Researcher: The target is Tai4, a type VI secretion system amidase immunity protein from Burkholderiales: MTPNLSTPRGPRTCPAWAARLLLPLAGLAGVPAQANDFPTLERVLYVQECMREHPGSNFEMVSKCACAQEAIASEMRFEDYSAIHALFNANTIGGERGAYIRDNESLQVQIRRYREVQTRAKRACFVIR

The starting nanobody, numbered sequentially along its chain, is: QVQLVESGGGLVQAGGSLKVSCAASGRTSRILITAWFRQAPGKEREFVSGIVVFDVLHYADSVKGRFTISRDNTKNTVSLQMDSLKPEDTAVYYCAATLKVPEYVSRPEEYAYWGQGTQVTVSS

Co-folded model of the target and the binder:
Amino acid sequence: MTPNLSTPRGPRTCPAWAARLLLPLAGLAGVPAQANDFPTLERVLYVQECMREHPGSNFEMVSKCACAQEAIASEMRFEDYSAIHALFNANTIGGERGAYIRDNESLQVQIRRYREVQTRAKRACFVIR
Amino acid sequence: QVQLVESGGGLVQAGGSLKVSCAASGRTSRILITAWFRQAPGKEREFVSGIVVFDVLHYADSVKGRFTISRDNTKNTVSLQMDSLKPEDTAVYYCAATLKVPEYVSRPEEYAYWGQGTQVTVSS
Repeated sequence: MTPNLSTPRGPRTCPAWAARLLLPLAGLAGVPAQANDFPTLERVLYVQECMREHPGSNFEMVSKCACAQEAIASEMRFEDYSAIHALFNANTIGGERGAYIRDNESLQVQIRRYREVQTRAKRACFVIR
Repeated sequence: QVQLVESGGGLVQAGGSLKVSCAASGRTSRILITAWFRQAPGKEREFVSGIVVFDVLHYADSVKGRFTISRDNTKNTVSLQMDSLKPEDTAVYYCAATLKVPEYVSRPEEYAYWGQGTQVTVSS
């Protein structure tokens, strides 16, 4: 014998999916940043080679090639870059020399990977189309 | 400019083991191949072992299975572990490096940089 008037209900529950969406974002926040470990001289040499290979206005191409150097350094430690850059140049410059390099499948995999990283970095930085 | 310095030579009994090391300094980031050569008295300098970037390894037939070449890039050092040593392994061991592709890794005249050598003596 009491009239039951509707009581207002405040929102007290968050959707369970909202809490789960926040967990993936928190996990991503823990990823450490990759620093550019290229020595200063080697960064300069990269930009000079890149500008020589991709002629254009001096200021424009310095900016684009510096962008490409940073993009490569974000994917590759300098030690690995140094080894594969030496190998890549040797493979192209030597012509018929060094069959033990050209016939080694593991080295050819590294040369192909390097080519792909360079192309991706140069496209991302508008060095090439 | 690359400079190479060998160390670790000495006297050892036949069947014993010895490790020689080659420390590189200067512009080492461009080294394509580091190799070991040896020269016994009255003989020509001969190829022993070489290491190409990405650890592609080469050995002379006379040392296969007994010698192991390795590289430590943090120390810019290439080492040759020599096991089951024989009196005929007695020689001065030289470290050499090249920045260019030789036609064959075993050709000493195609290596631009050389160390001073370290004596290895195997007594019977």

Modeller: All structures and binding effects here are predictions from computer-generated interfaces, not measurements.

Researcher: The first trial is p.Arg27Gln in the binder's CDR1, where the arginine only grazes target Leu45. Would one anticipate weaker binding than with the starting sequence?

Modeller: Yes, weaker binding is anticipated. Gln27 has no lasting contact with the target, and binder Pro102 loses its backbone hydrogen bond to target Tyr100. The effect may therefore be indirect.

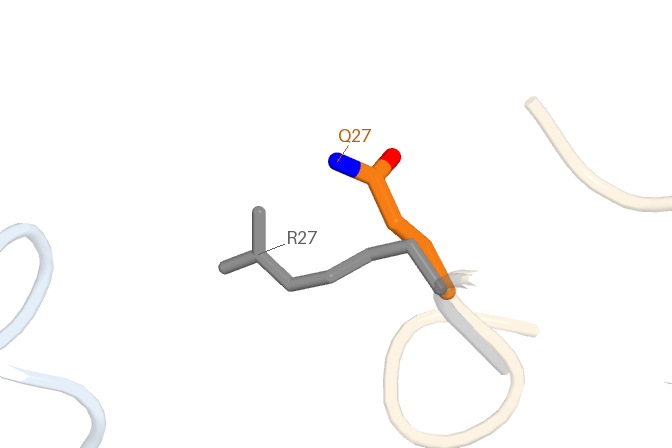
The p.Arg27Gln site, with the old side chain gray and the new one orange; target residues, blue in close-ups, are too distant to appear here. Throughout, dashed lines are the polar contacts of just the one model drawn; the text goes by what most predictions agree on, which may be fewer bonds.

Researcher: Next is p.Phe54Leu + p.Val56Arg + p.Pro102Leu. In CDR2, Phe54 rests against target Ala83, Ile84, Leu107 and Gln110, and Val56 against target Asn104 and Leu107. In CDR3, Pro102 lies against target Tyr100 and bonds to it. Is this a gain or a loss for binding?

Modeller: Seemingly a large loss, with no reliable binding position predicted. Disturbing several nonpolar contacts at once may be the cause, but no swap can be singled out.

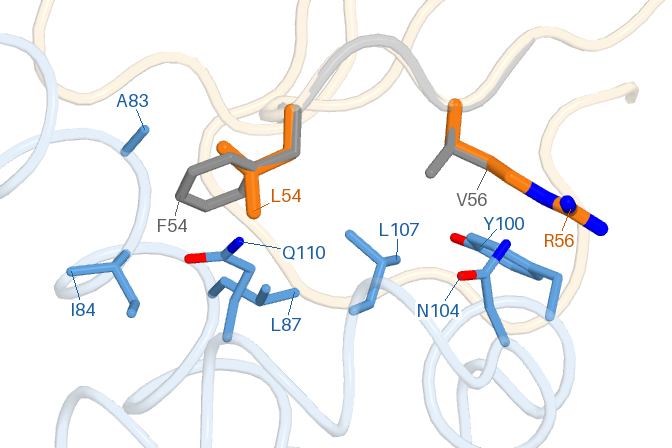
The p.Phe54Leu + p.Val56Arg swaps overlaid on the parent pose, near target Ile84, Asn104, Leu107 and Gln110.

Researcher: Binder Val101 touches target Arg97 and Ile101, and its backbone hydrogen-bonds to that arginine. Where does p.Val101His land relative to the parent sequence?

Modeller: Far below it in predicted binding, and its placement is uncertain. A larger, more polar ring probably fits poorly where the compact valine sits.

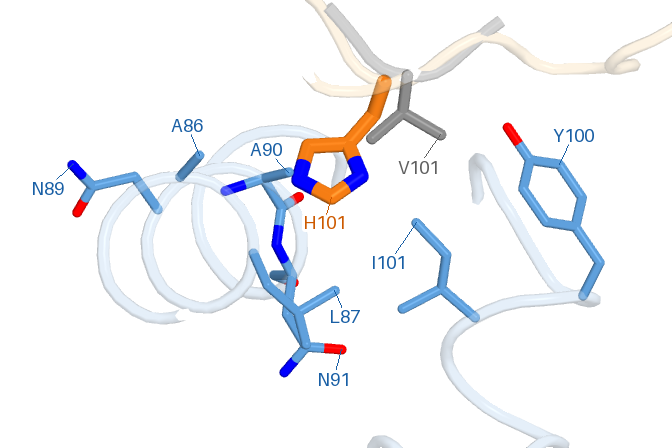
The p.Val101His swap overlaid on the parent pose, among target Ala86, Leu87, Ala90 and Ile101.

Researcher: In CDR1, the backbone of Ser29 hydrogen-bonds to target Ser82. Would one expect p.Ser29Asp to bind less well?

Modeller: Yes, weaker binding is expected, and no dependable complex emerges. A backbone bond does not itself require serine, so the added size or charge may be the trouble.

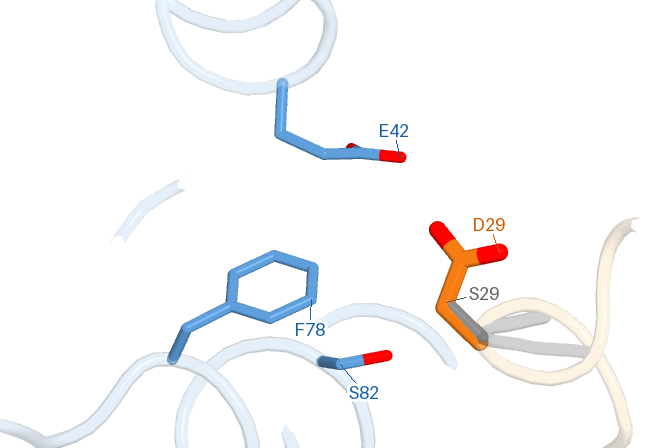
The p.Ser29Asp swap overlaid on the parent pose, beside target Glu42, Phe78 and Ser82.

Researcher: Take p.Val53Tyr + p.Tyr104Phe. Binder Val53 sits against target Ala83 and Leu87, while binder Tyr104 has no consistent partner. Gain or loss, in your view?

Modeller: A large predicted loss, with no trustworthy pose. Tyrosine might crowd the target helix in this arrangement, or the hydroxyl removed at binder position 104 might matter. The trial cannot separate these.

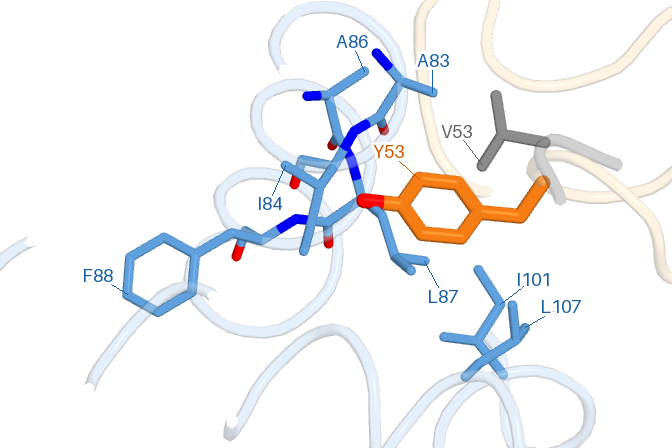
The p.Val53Tyr swap overlaid on the parent pose, near target Ala83, Ile84 and Leu87.

Researcher: Back at binder Ser29, with its backbone bond to target Ser82, where does p.Ser29Met land?

Modeller: Far below the parent sequence, by prediction, and without a clear docking position. Both a charged and a nonpolar replacement fare worse, which suggests that serine's small size suits this spot.

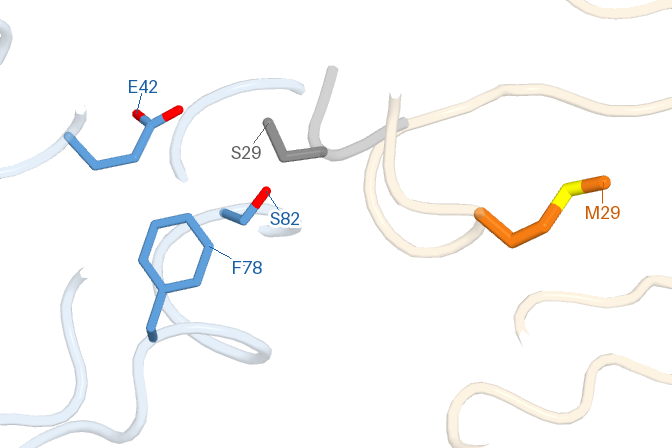
The p.Ser29Met swap overlaid on the parent pose, beside target Glu42, Phe78 and Ser82.

Researcher: Now p.Leu57Pro + p.Glu103Asp + p.Val105Ile. Binder Leu57 makes no stable contact. In CDR3, Glu103 brushes target Arg97, Gly98 and Tyr100, and Val105 leans on that tyrosine. Would one anticipate weaker binding?

Modeller: No, one would anticipate better binding, and all three swaps enter the parent sequence. Asp103 lies against target Arg97, forms a salt bridge with it, and makes a backbone-to-backbone hydrogen bond with target Gly98. Ile105 keeps the contact with target Tyr100, and Pro57 just reaches target Asn104.

The pose also shifts. Binder Ser29 trades its bond to target Ser82 for contact with Glu79. Binder Leu32 and Val52 pick up target Ala83 and Leu107 respectively, both of which binder Phe54 gives up. The salt bridge is a plausible contributor, though this trial does not isolate it.

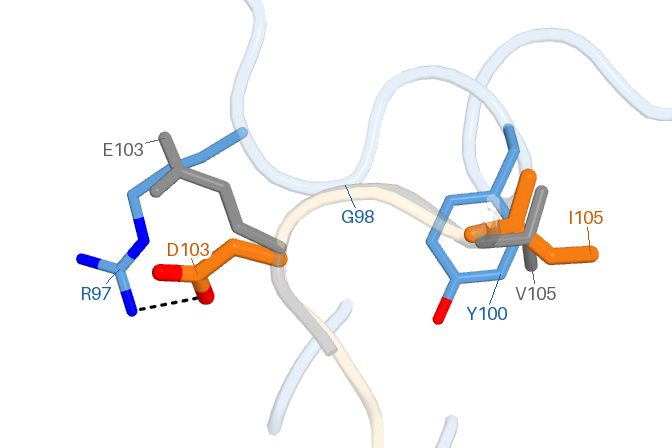
The p.Glu103Asp + p.Val105Ile swaps with target Arg97, Gly98 and Tyr100.

Researcher: Binder Leu32 now meets target Ala83, binder Asp103 holds target Arg97 and Gly98, and binder Tyr104 lies along target Glu96 and Arg97. Is p.Leu32Ile + p.Asp103Phe + p.Tyr104Leu a gain or a loss?

Modeller: A large loss, as modelled. Phe103 keeps the packing and backbone bond but cannot form the salt bridge. Ile32 and Leu104 only skim the target, and binder Val52 leaves target Leu107. Lost charge pairing and looser packing probably both contribute.

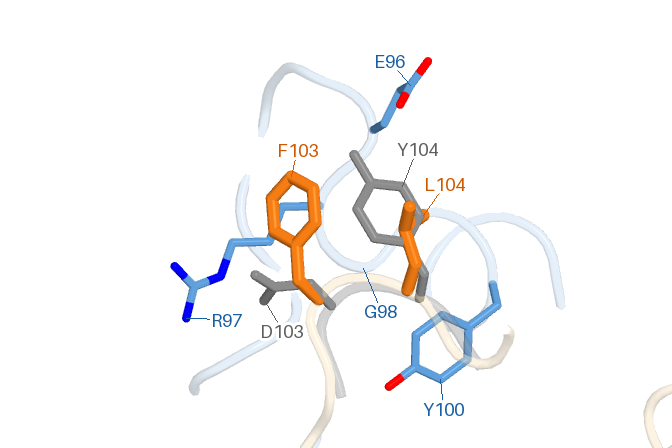
The p.Asp103Phe + p.Tyr104Leu swaps with target Glu96, Arg97, Gly98 and Tyr100.

Researcher: On its own, p.Asp103Glu lengthens the binder residue that bonds to target Arg97 and Gly98. Where does it land?

Modeller: Far below the parent sequence in the predictions. Glutamate still touches target Arg97, but the salt bridge and backbone bond both vanish. Since the charge is unchanged, the extra methylene apparently spoils the geometry against this loop.

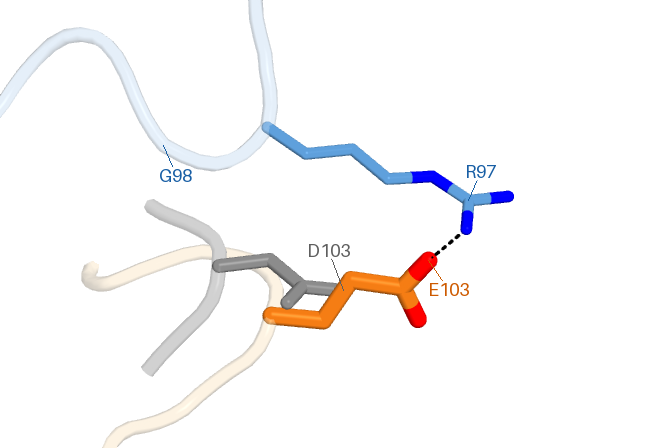
The p.Asp103Glu swap with target Arg97 and Gly98.

Researcher: With p.Tyr104Lys, the binder's ring against target Glu96 and Arg97 becomes a flexible, positive chain. Would one anticipate weaker binding?

Modeller: Yes, weaker binding is anticipated. Lys104 loses both contacts and merely brushes target Tyr100. A broad ring probably covers this loop better, and the target's arginine may offset any attraction to its glutamate.

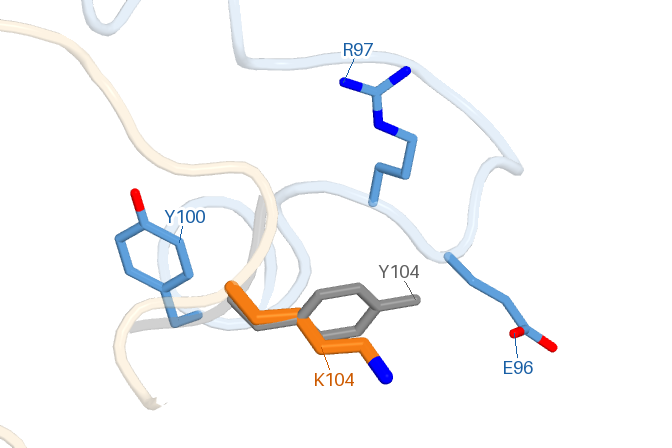
The p.Tyr104Lys swap with target Glu96, Arg97 and Tyr100.

Researcher: Consider p.Phe54Tyr + p.His58Gln + p.Pro102Val. Binder Phe54 contacts target Ile84 and Gln110. Binder His58 grazes target Tyr100, which binder Pro102 holds through packing and a backbone bond. Gain or loss?

Modeller: Seemingly a large loss, and the predicted complex is too uncertain for reading contacts. Removing proline may loosen CDR3, and a hydroxyl may be unwelcome beside target Ile84, but neither effect is isolated.

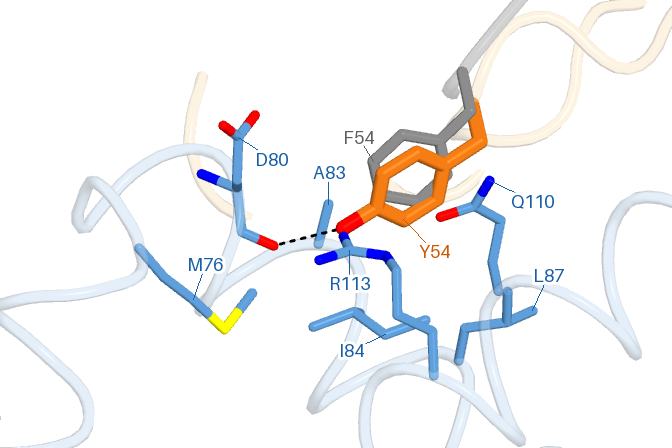
The p.Phe54Tyr swap among target Asp80, Ile84, Leu87 and Gln110.

Researcher: Where does p.Leu32Lys + p.Pro102Ser land? It replaces the binder's leucine against target Ala83 and its proline against target Tyr100.

Modeller: Far below the parent sequence, with no settled pose predicted. Both swaps put polar groups at nonpolar contacts, and serine lacks proline's rigidity, so either could be responsible.

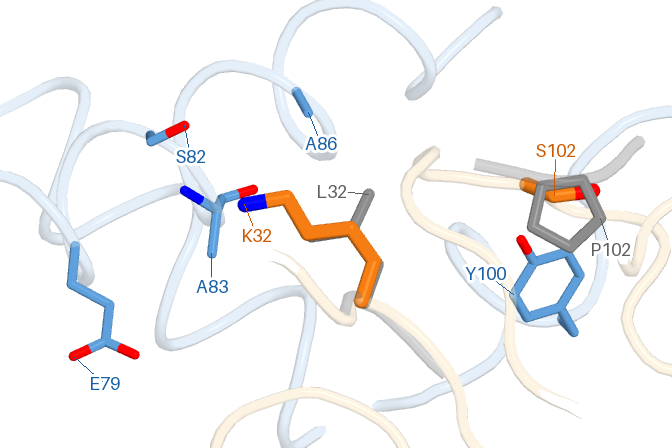
The p.Leu32Lys + p.Pro102Ser swaps overlaid on the parent pose, near target Ala83, Ala86 and Tyr100.

Researcher: In p.Leu32Trp + p.Asp103Glu, that same leucine changes along with the aspartate bonded to target Arg97 and Gly98. Would one expect weaker binding?

Modeller: Yes, much weaker binding is expected, and the binder cannot be placed reliably. The glutamate swap is already very costly alone, so this says little about tryptophan.

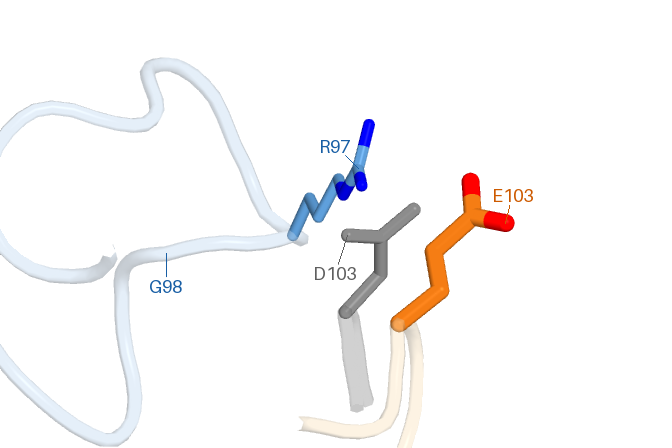
The p.Asp103Glu swap of this pair, beside target Arg97 and Gly98.

Researcher: In CDR2, His58 makes only glancing contact with target Tyr100. Is p.His58Tyr a gain or a loss?

Modeller: A predicted gain, and it joins the parent sequence. Tyr58 nestles against target Tyr100 and Asn104, hydrogen-bonding to the backbone of the former and also to the latter. The longer side chain and its hydroxyl likely span a gap that histidine leaves open.

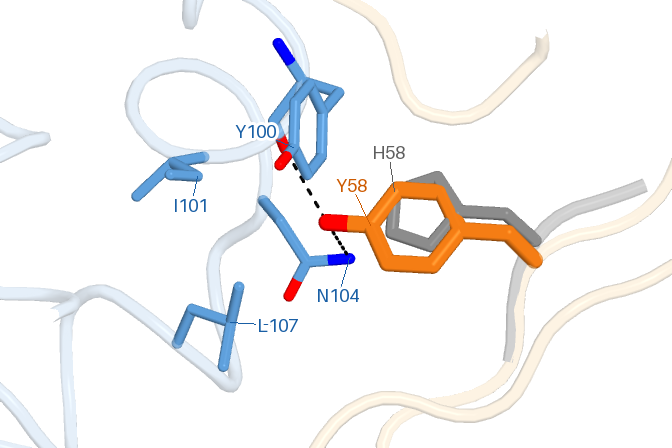
The p.His58Tyr swap with target Tyr100, Ile101, Asn104 and Leu107.

Researcher: Binder Phe54 now touches target Asp80, Ile84, Leu87 and Gln110, while binder Tyr58 and Asp103 make the bonds already described. Where does p.Phe54Gly + p.Tyr58His + p.Asp103Glu land?

Modeller: Far below the parent sequence in computed binding, with its orientation unresolved. The histidine and glutamate are each less favored in single comparisons, and glycine presumably adds to the cost by removing a well-packed ring.

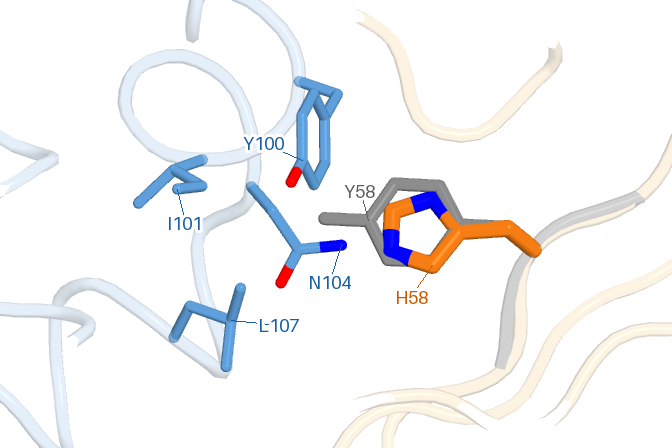
The p.Tyr58His swap overlaid on the parent pose, near target Tyr100 and Asn104.

Researcher: Next is p.Arg30Pro + p.Asp103Asn. In CDR1, Arg30 lightly touches target Ser82, and in CDR3, Asp103 pairs with target Arg97. Would one anticipate weaker binding?

Modeller: Yes, far weaker binding is anticipated, with no convincing arrangement. Asparagine has aspartate's size but lacks the charge for a salt bridge. That may explain it, although proline could also distort CDR1.

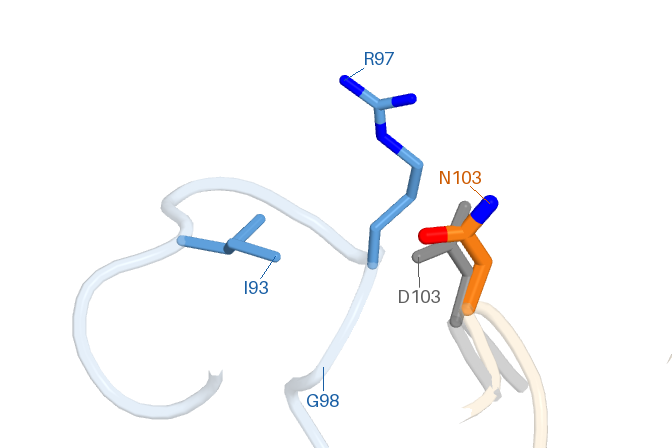
The p.Asp103Asn swap overlaid on the parent pose, with target Ile93, Arg97 and Gly98.

Researcher: In CDR2, Val53 rests against target Ala83, and Asp55 has no regular partner. Is p.Val53Tyr + p.Asp55Asn a gain or a loss?

Modeller: A gain, as modelled, and both swaps are kept. Tyr53 spreads over target Glu79, Asp80 and Ala83 and hydrogen-bonds to Asp80. Asn55 still has no lasting contact, though removing a charge could matter. The same tyrosine appears in the earlier losing pair with p.Tyr104Phe, so its value probably depends on the shifted pose or the accompanying swap.

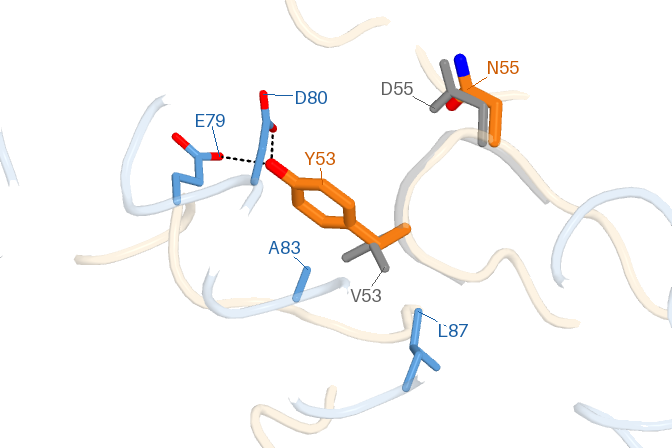
The p.Val53Tyr + p.Asp55Asn swaps with target Glu79, Asp80, Ala83 and Leu87.

Researcher: Binder Val56 sits against target Ser106 and Leu107, while binder Pro102 and Asp103 hold target Tyr100, Arg97 and Gly98. Where does p.Val56Asn + p.Pro102Tyr + p.Asp103Ile land?

Modeller: Far below the parent sequence, with no credible pose predicted. Isoleucine cannot make the salt bridge, and the other swaps may disturb packing and loop shape. Their separate shares are unknown.

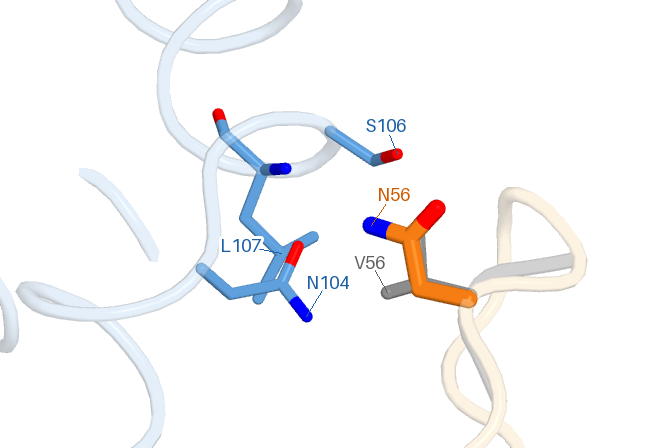
The p.Val56Asn swap overlaid on the parent pose, with target Asn104, Ser106 and Leu107.

Researcher: Which design comes out best overall?

Modeller: The one carrying p.Val53Tyr + p.Asp55Asn + p.Leu57Pro + p.His58Tyr + p.Glu103Asp + p.Val105Ile. Its interface is confidently modelled, and it is predicted to bind far better than the start: QVQLVESGGGLVQAGGSLKVSCAASGRTSRILITAWFRQAPGKEREFVSGIVYFNVPYYADSVKGRFTISRDNTKNTVSLQMDSLKPEDTAVYYCAATLKVPDYISRPEEYAYWGQGTQVTVSS

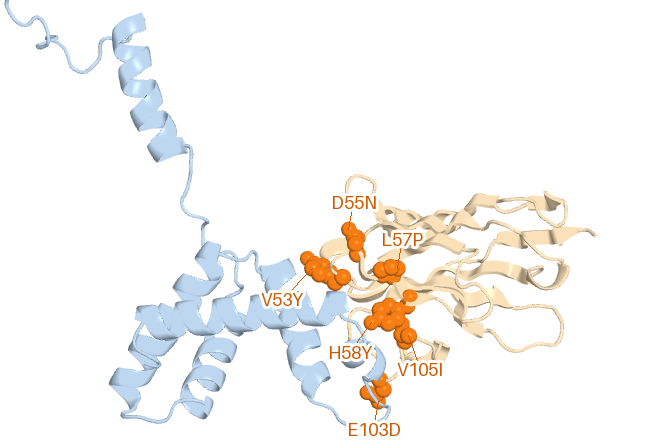
The whole final complex, with the target pale blue, the binder pale orange and the side chains that differ from the start as orange spheres.

Researcher: What does this target want from a binder?

Modeller: The predictions favor a short acidic side chain at binder position 103, where aspartate engages target Arg97 and Gly98, and a tyrosine at binder position 58, bonding to target Tyr100 and Asn104. Single swaps support both. They also favor tyrosine over lysine at binder position 104 and, in the starting pose, a small Ser29 and a compact Val101.

Around these, the modelled interface is largely nonpolar. Binder Leu32, Val52, Phe54, Val56 and Val101 cover the helical surface around target Ala83, Ile84, Leu87 and Leu107, and binder Pro102 and Ile105 meet target Tyr100. Binder Tyr53 adds a hydrogen bond to target Asp80. Most of these preferences rest on contacts or combined swaps, so they are less certain.

The predictions argue against lengthening or neutralizing binder Asp103, putting charges into the nonpolar patch, or replacing binder Phe54 or Pro102, although those two are only ever changed alongside other residues.